Client: The target is a gp53-like domain-containing protein from Megamonas funiformis, possibly just one domain. Where does my antibody Fv sit on it?

Target: FPIVQFIQWGITSDGKKGVSFPIVFKNVHALTMGNLNNTSWSPHFRDVTTTGFKATVEGTGYSYHGYWIAIGK

Starting Fv: VH: EVQLQQSGAELVKPGASVKLSCKASGYTFTDDPIHWVKQRPGRGLEWIGRIDPEYGEIKYNLKFKSKATLTVDKPSSTAYMQLSSLTSEDSAVYYCARDDSGLGPGMHYWGQGTTLTVSS VL: QAVVTQESALTTSPGETVTLTCRSSTGAITNSQYVNWVQEKPRHLFTGLIGGTSKRIPGVPARFSGSLIGNKAALTITGAQTEDEAIYFCALITPTTSVFGGGTKLTVL

Computed backbone of the complex, before any changes:
């Protein structure tokens, strides 16, 4: 039987408050995010679950703003 | 109204330790990092470090890494800075400042300062 | 370790536009940093003016603006007022550290 995976995506202006996935995953296999602002600061994914995640700037408590892509099943 | 209320002036002997406090009100304490800053007369400002109350992440200025210890108490919305092995070089005014995540990075809202005098 | 340099003193007059600058020893100020501007008035009164390089903090008068000009950060006061006489610090903010400039004493005559 084929393995079914799907992609979800979005944008957040307040990653520290959290992002809910439109569809609940059984497992999250990959998560990436790009900075919407004009900085090169890296995301730190936090509290990643099958329903969502939070994102801060790596090494800080500052909320991360940007586009995200999640892959899973 | 955002407020950062700092503890009162301290007079301490060399070699001792002191713990300065910064009580936050008017916002959700865990949302935003707290910075600590040192000012000596005529010497400008020195950044000591930053603590994230939500996740406990801390960054220190390397100069202060062995001098300062930053902590928070979430239930009381209070940030602390302990300074150890005090010398006359530690005599200064110390500030806490809130880094409001909605306003871009920066020391946006400042406490009134705590004067520390280390006297032999 | 970056050294952040500001003008030591500037003089202006009420109604004039004045620009304070902030320079990094490591080169041009880029999108790997944010700039914070802070005002110090007598009796240790510190007020944040600009965060995120160009964002005015609520309650700060519209005459204050932050920007990048060439290789430097700038704080511009458009139509300076006598109460703007103060010391102004910039800070360069990165994920790992923050570095203050030496401060600019602004005199408004």
């Amino acid at each position: 039987f084929p393995i079914v995976q799907f992609i979800q995506w979005g944008i957040t202006s307040d990653g520290k408050k959290g992002v809910s996935f439109p569809i609940v995953f059984k497992n999250v296999h990959a998560l990436t995010m790009g900075n919407l602002n004009n900085t090169s600061w890296s995301p730190h994914f936090r509290d990643v679950t099958t329903t969502g995640f939070k994102a801060t700037v790596e090494g800080t408590g500052y909320s991360y703003h940007g586009y995200w892509i999640a892959i899973g099943k | 109204e955002v407020q950062l209320q700092q503890s009162g002036a301290e007079l301490v002997k060399p070699g001792a330790s002191v713990k300065l406090s910064c009580k936050a009100s008017g916002y959700t304490f865990t949302d935003d990092p707290i910075h600590w800053v040192k000012q000596r007369p005529g010497r400008g400002l020195e950044w000591i470090g930053r603590i994230d109350p939500e996740y406990g992440e801390i960054k220190y200025n390397l100069k202060f890494k062995s001098k300062a210890t930053l902590t928070v108490d979430k239930p009381s919305s209070t940030a602390y800075m302990q300074l150890s092995s005090l010398t006359s070089e530690d005599s200064a005014v110390y500030y806490c400042a809130r880094d409001d995540s909605g306003l871009g990075p920066g020391m946006h809202y400042w406490g009134q300062g705590t004067t520390l005098t280390v006297s032999s | 370790q970056a050294v952040v340099t500001q003008e030591s003193a500037l003089t202006t007059s009420p109604g004039e536009t004045v620009t304070l600058t902030c320079r990094s020893s490591t080169g041009a100020i880029t999108n790997s940093q944010y700039v914070n501007w802070v005002q110090e008035k007598p009796r240790h009164l510190f007020t944040g003016l600009i965060g995120g390089t160009s964002k005015r903090i609520p309650g700060v008068p519209a005459r204050f603006s932050g920007s990048l000009i060439g290789n430097k950060a700038a704080l511009t006061i458009t139509g300076a007022q006598t109460e703007d006489e103060a010391i102004y610090f910039c800070a360069l903010i990165t994920p790992t550290t923050s570095v203050f400039g030496g401060g600019t004493k602004l005199t408004v005559l």

Consultant: Mainly on loops around W41 and G59 to Y62, beside the basic K16, K17 and R46. All structures and binding verdicts here are computed, not measured. Binder residues carry HC or LC (heavy or light chain), numbered sequentially along each; bare residues are the target's.

Client: Comment on HC Y55S + HC K59R + HC P105A + LC P95L. HC Y55 touches R46 and D47, HC K59 meets G59, and both prolines pack against W41.

Consultant: Binding is predicted to be disfavoured, with no reliable pose. Disturbing both prolines may unseat W41.

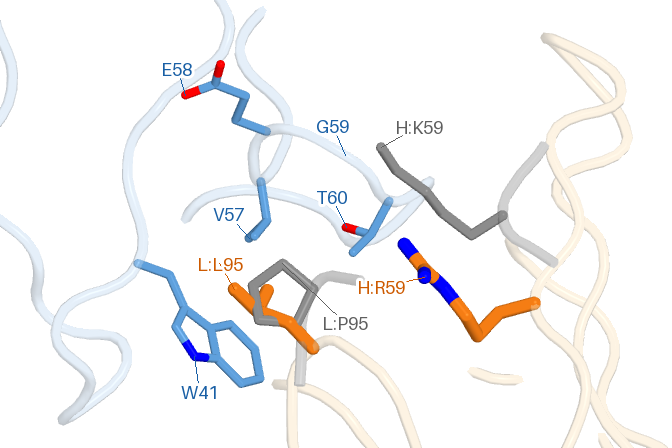
LC P95L and HC K59R near W41, V57 and G59, with old side chains gray, new ones orange and target residues blue. Throughout, dashed lines are the polar contacts of just the one model drawn; the text goes by what most predictions agree on, which may be fewer bonds.

Client: Does HC P33D + HC Y55D + LC Y34F + LC I57A strengthen binding? The first three positions touch G61, R46/D47 and W41 respectively; the last has no steady partner.

Consultant: No, predicted binding gets much weaker, and placement is uncertain. HC D55 might repel D47.

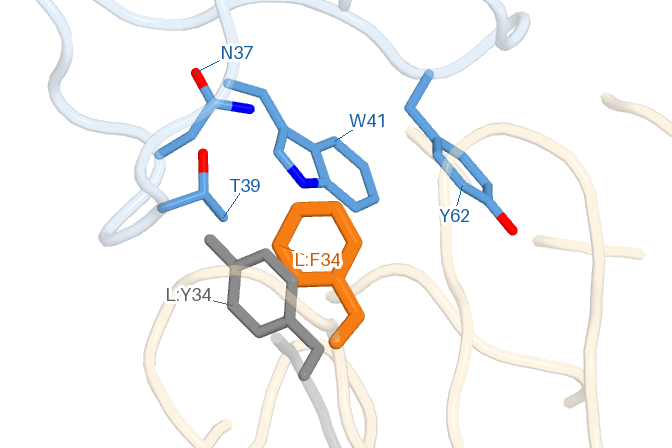
LC Y34F near N37, T39 and W41.

Client: Is HC Y55F an improvement? The tyrosine rests on R46 and hydrogen-bonds to D47.

Consultant: Yes, a predicted improvement, and the new running best. Phenylalanine gives up that bond but packs against K16, R46 and T56, suggesting that the ring matters more than the hydroxyl.

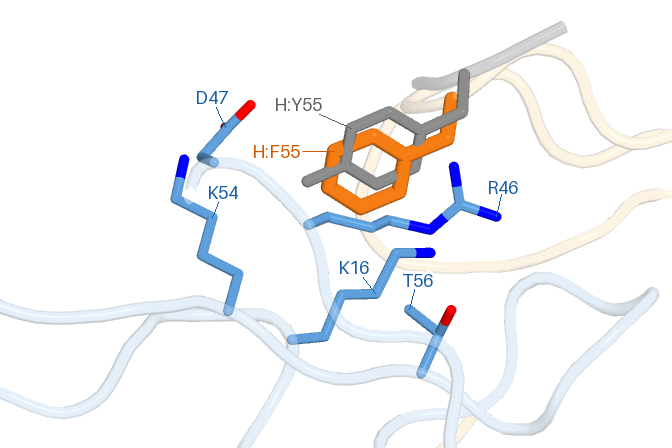
HC Y55F among K16, R46, D47 and T56.

Client: Comment on HC R50E + HC E57G. HC R50 contacts T60 and Y62; HC E57 forms a salt bridge with R46.

Consultant: The model strongly disfavours binding and finds no dependable pose. Glycine cannot keep the bridge, a plausible cost.

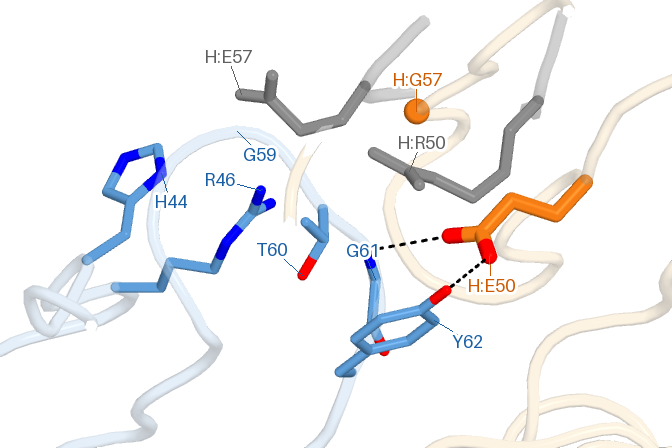
HC R50E and HC E57G near R46, T60 and Y62.

Client: Does HC T30N + HC D99E + LC Y34E + LC P95I strengthen binding? HC T30 has a backbone hydrogen bond with K16, HC D99 bonds to Y62, and both LC residues touch W41.

Consultant: No, predicted binding weakens. LC E34 bonds to N37 and LC I95 still meets W41, but both HC bonds vanish, along with the HC D31 bridge to K17. A new bridge from HC D32 apparently cannot compensate.

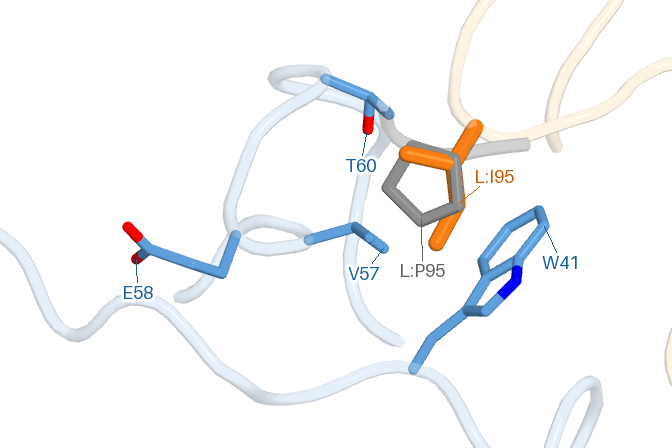
LC P95I near W41, V57 and T60.

Client: Is HC D52N + HC E57K + LC S32D + LC Q33N an improvement? The HC acids pair with K16 and R46, LC S32 has a backbone bond with W41, and LC Q33 lacks steady contact.

Consultant: No, a large predicted regression, without a trustworthy pose. Removing both salt bridges is the likeliest cause.

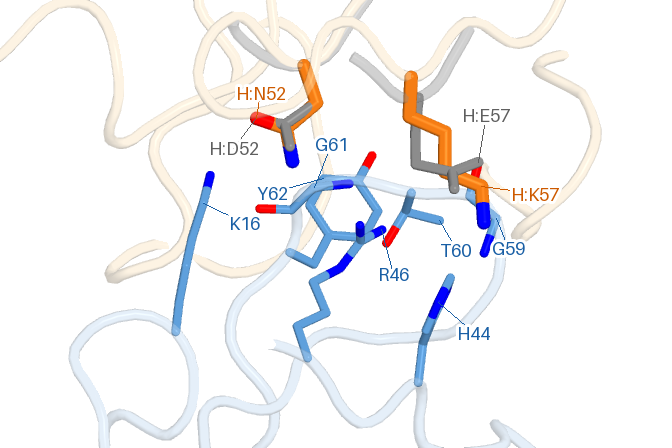
HC E57K and HC D52N near R46 and K16, overlaid on the earlier pose.

Client: Comment on HC P33E + HC F55D + HC S101D + LC Y34F. In order, these touch G61/Y62, K16/R46/T56, G61/S63 (faintly) and W41.

Consultant: Binding is heavily disfavoured in the prediction, with placement unresolved. Added acids may be poor substitutes for ring packing.

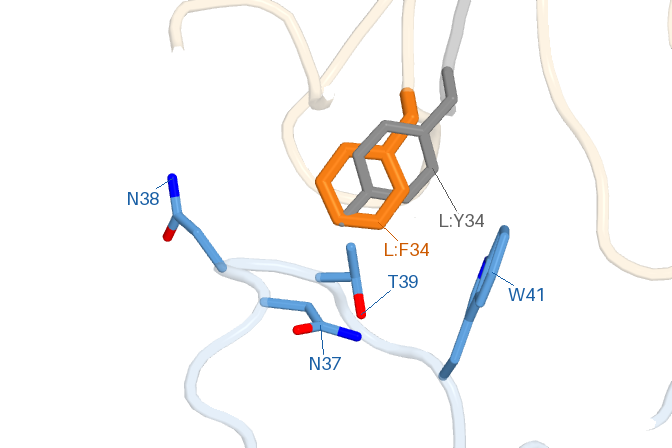
LC Y34F near N37, N38 and W41.

Client: Does HC D52L + LC N31F + LC Y34R + LC I93S strengthen binding? These now pair with K16, graze N38, and pack against W41 and Y62, respectively.

Consultant: No, it is expected to be far weaker. No clear pose emerges, perhaps because a salt bridge and aromatic packing go together.

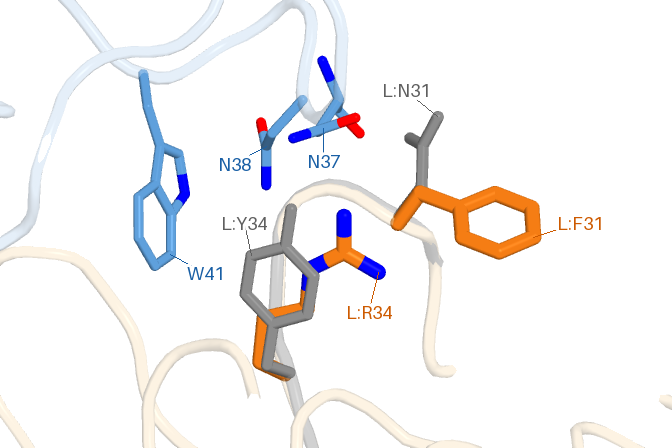
LC Y34R and LC N31F near N37, N38 and W41, overlaid on the earlier pose.

Client: Is HC E57R + LC I93E an improvement? HC E57 pairs with R46; LC I93 leans on Y62.

Consultant: No, a steep predicted regression with no settled pose. Arginine could repel R46, while glutamate puts charge against a ring.

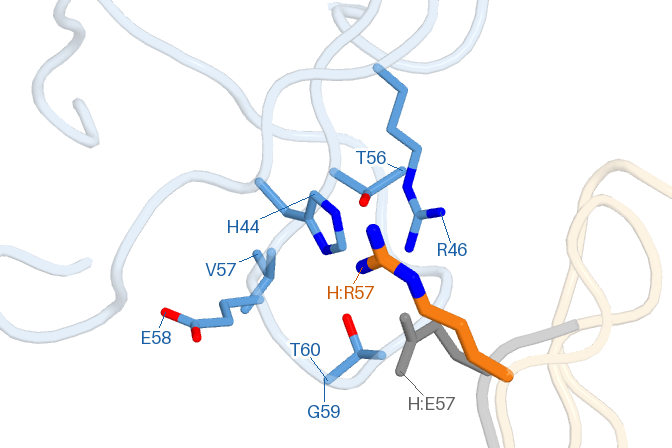
HC E57R near H44, R46 and T60, overlaid on the earlier pose.

Client: Comment on HC P33W + HC D52T + HC D99Q + HC S101V. HC P33 and HC D99 contact Y62, HC D52 pairs with K16, and HC S101 skims S63.

Consultant: Predictions strongly disfavour it and leave the pose uncertain. Tryptophan may crowd the loop, and threonine cannot balance the charge of K16.

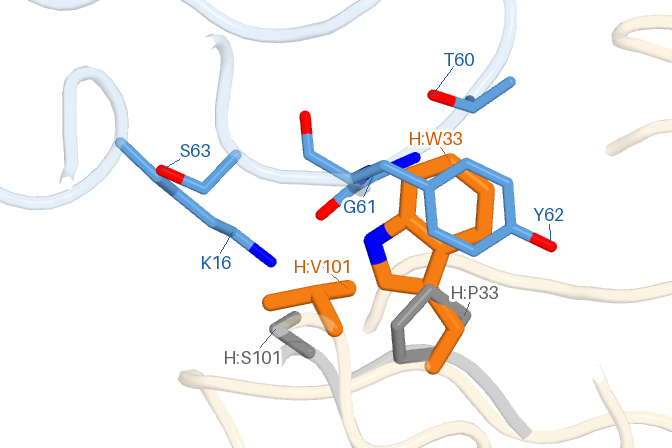
HC P33W and HC S101V near G61, Y62 and S63, overlaid on the earlier pose.

Client: Does HC T30S strengthen binding? The threonine has that backbone bond with K16.

Consultant: No, predicted binding stays about the same. Serine only brushes K16, so the bond seems dispensable. The running best keeps threonine.

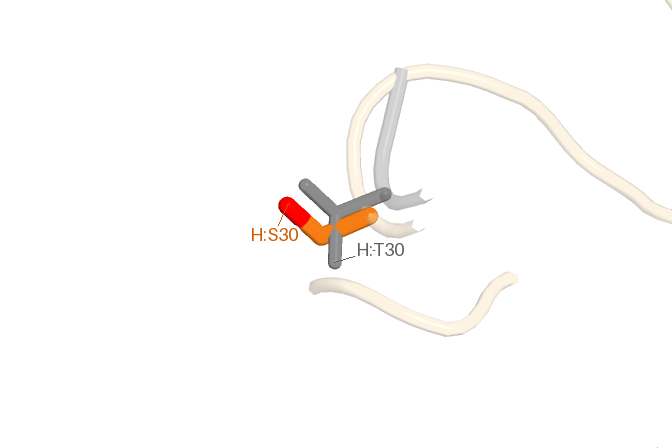
HC T30S, with no target residue near enough to draw.

Client: Is HC R50F + HC F55L + HC E57D + HC S101K an improvement? HC R50 bonds to Y62, HC F55 and HC E57 engage R46, and HC S101 grazes S63.

Consultant: No, a major computed regression, lacking a credible pose. Leucine loses the flat ring, and aspartate may fall short of R46.

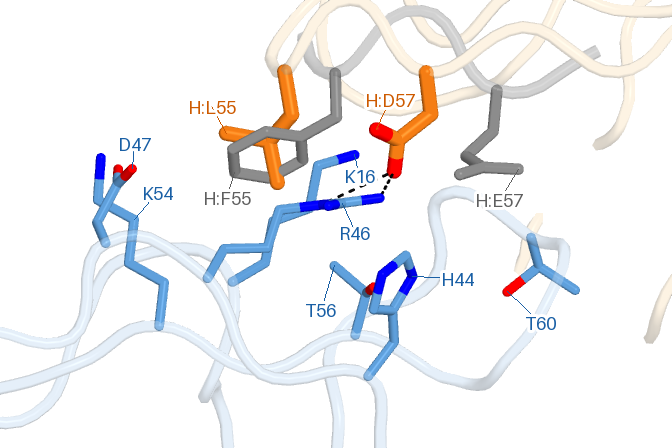
HC F55L and HC E57D near K16, R46 and T56.

Client: Comment on HC R50H + HC D99V. Both current residues hydrogen-bond to Y62.

Consultant: Binding is predicted to be neither favoured nor disfavoured, so the running best stands. Histidine hardly reaches T60 or Y62, but valine packs against Y62 and HC H35 now bonds to it, possibly compensating.

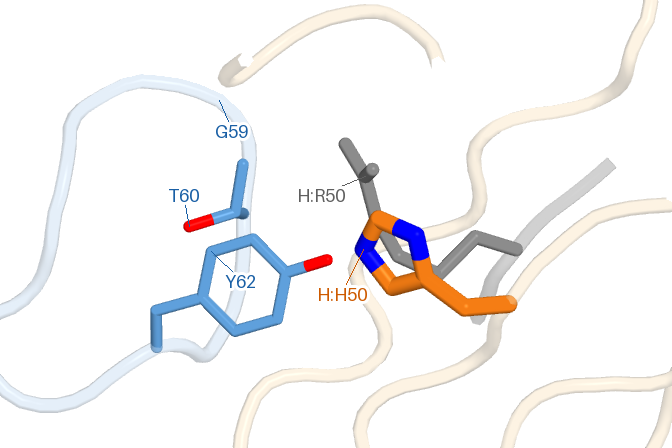
HC R50H near G59, T60 and Y62.

Client: Does HC E54D strengthen binding? The glutamate lies against K16.

Consultant: No, predicted binding gets much weaker. Aspartate scarcely reaches K16 and HC T30 loses its bond there, though HC E57 gains one to the T60 backbone. The charge is unchanged, so length probably matters.

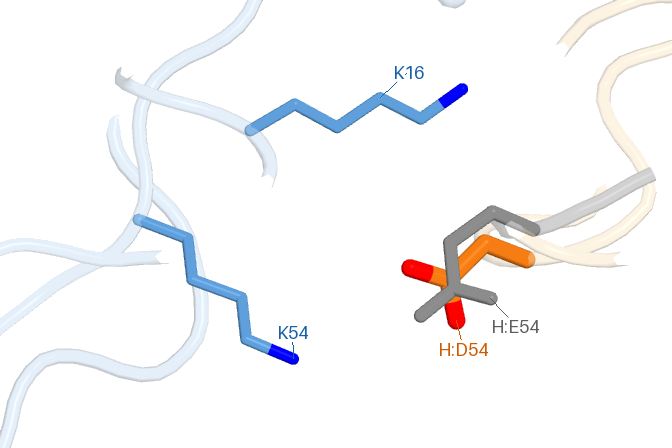
HC E54D near K16 and K54.

Client: Is HC P33V + HC E57W + HC S101A + LC S32L an improvement? These positions meet G61/Y62, R46, S63 (lightly) and W41, respectively.

Consultant: No, a severe predicted regression, with no firm placement. Losing the R46 bridge is again a suspect.

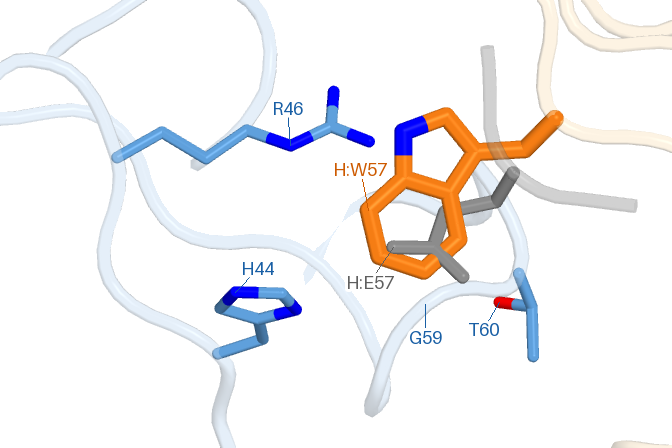
HC E57W near H44, R46 and T60.

Client: Comment on HC T30A + HC F55M + HC E57Q + LC I93W. HC T30 contacts K16, the next two engage R46, and LC I93 touches Y62.

Consultant: Modelled binding is strongly disfavoured, and the pose is unclear. R46 loses both its neighbouring ring and its countercharge, which may explain it.

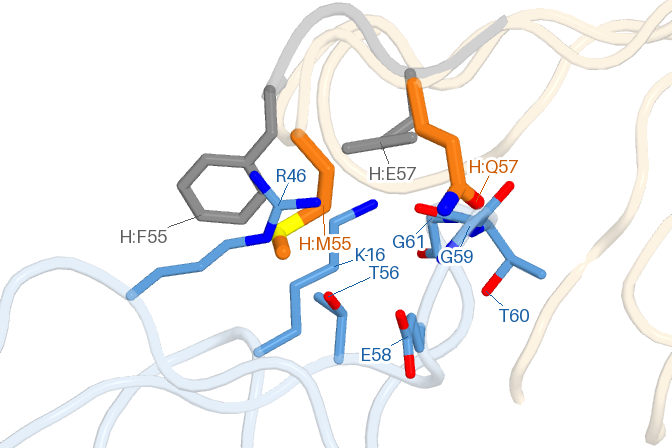
HC E57Q and HC F55M near K16, R46 and T56, overlaid on the earlier pose.

Client: Does LC N31T + LC S32D strengthen binding? LC N31 just grazes N38; LC S32 has its backbone bond with W41.

Consultant: Yes, predicted binding strengthens, and this becomes the running best. Threonine packs against N38 and bonds to its backbone. Aspartate keeps the W41 bond and adds bonds to the side chain and backbone of S40. Together they probably secure this polar loop, suggesting that the earlier design containing LC S32D suffers from its other swaps.

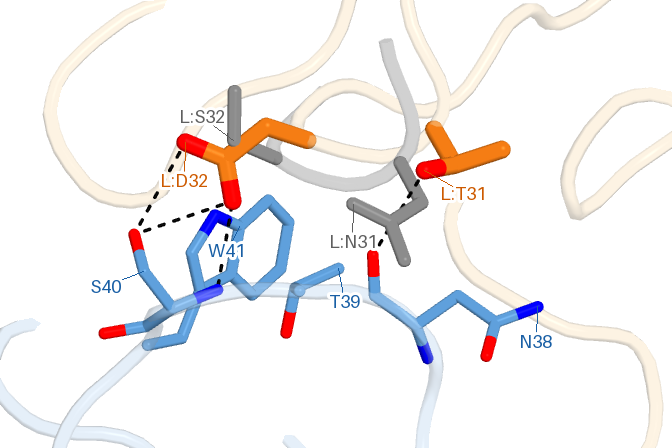
LC S32D and LC N31T beside N38, S40 and W41.

Client: Is HC P33V + HC R50F + HC D99N + HC S101N an improvement? HC P33 packs against G61 and Y62, HC R50 and HC D99 bond to Y62, and HC S101 skims S63.

Consultant: Yes, a predicted improvement, and it is carried forward. HC V33, HC F50 and HC N99 all pack against Y62, which now bonds to HC H35 and leaves LC I93. HC N101 bonds to D14, and LC Y34 to N37. Snugger packing plus new bonds may explain the gain, but no single swap earns the credit: HC P33V and HC R50F also appear in much weaker designs.

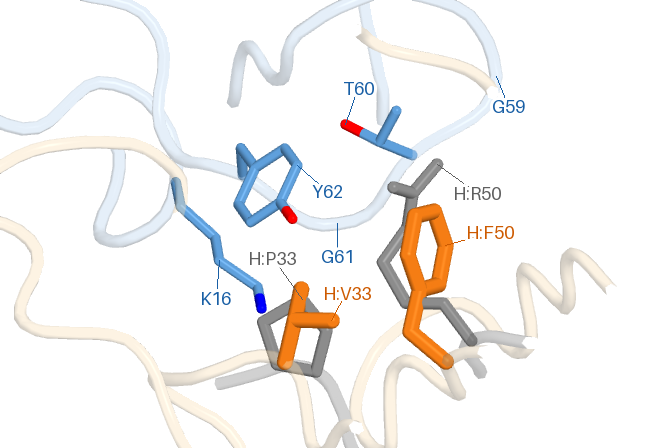
HC R50F and HC P33V near T60, G61 and Y62.

Client: Which design is best overall?

Consultant: That last one, combining HC P33V + HC R50F + HC Y55F + HC D99N + HC S101N + LC N31T + LC S32D. It is predicted to bind far better than the start, with moderate confidence in its interface.

Final Fv: VH: EVQLQQSGAELVKPGASVKLSCKASGYTFTDDVIHWVKQRPGRGLEWIGFIDPEFGEIKYNLKFKSKATLTVDKPSSTAYMQLSSLTSEDSAVYYCARNDNGLGPGMHYWGQGTTLTVSS VL: QAVVTQESALTTSPGETVTLTCRSSTGAITTDQYVNWVQEKPRHLFTGLIGGTSKRIPGVPARFSGSLIGNKAALTITGAQTEDEAIYFCALITPTTSVFGGGTKLTVL

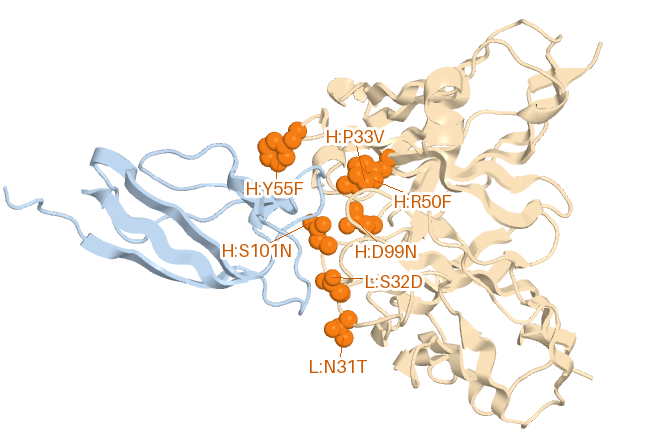
The final complex, with the target pale blue, the binder pale orange and changed side chains as orange spheres.

Client: What does this target want from a binder?

Consultant: The predictions favour acids facing its basic patch: HC D31 for K17, HC D52 for K16, HC E57 for R46, and the full-length HC E54 reaching K16 and K54. Beside them, HC 55 prefers phenylalanine to tyrosine.

Y62 suits packing from HC V33, HC F50 and HC N99, with a hydrogen bond from HC H35. W41 rests against HC P105, LC Y34 and LC P95. At the edges, small polar residues supply hydrogen bonds: LC T31, LC D32 and HC N101.

The predictions argue against shortening HC E54. Designs replacing HC D52, HC E57, LC Y34 or the ring at HC 55 also consistently fare worse, though those swaps always come with others, so their individual costs remain uncertain.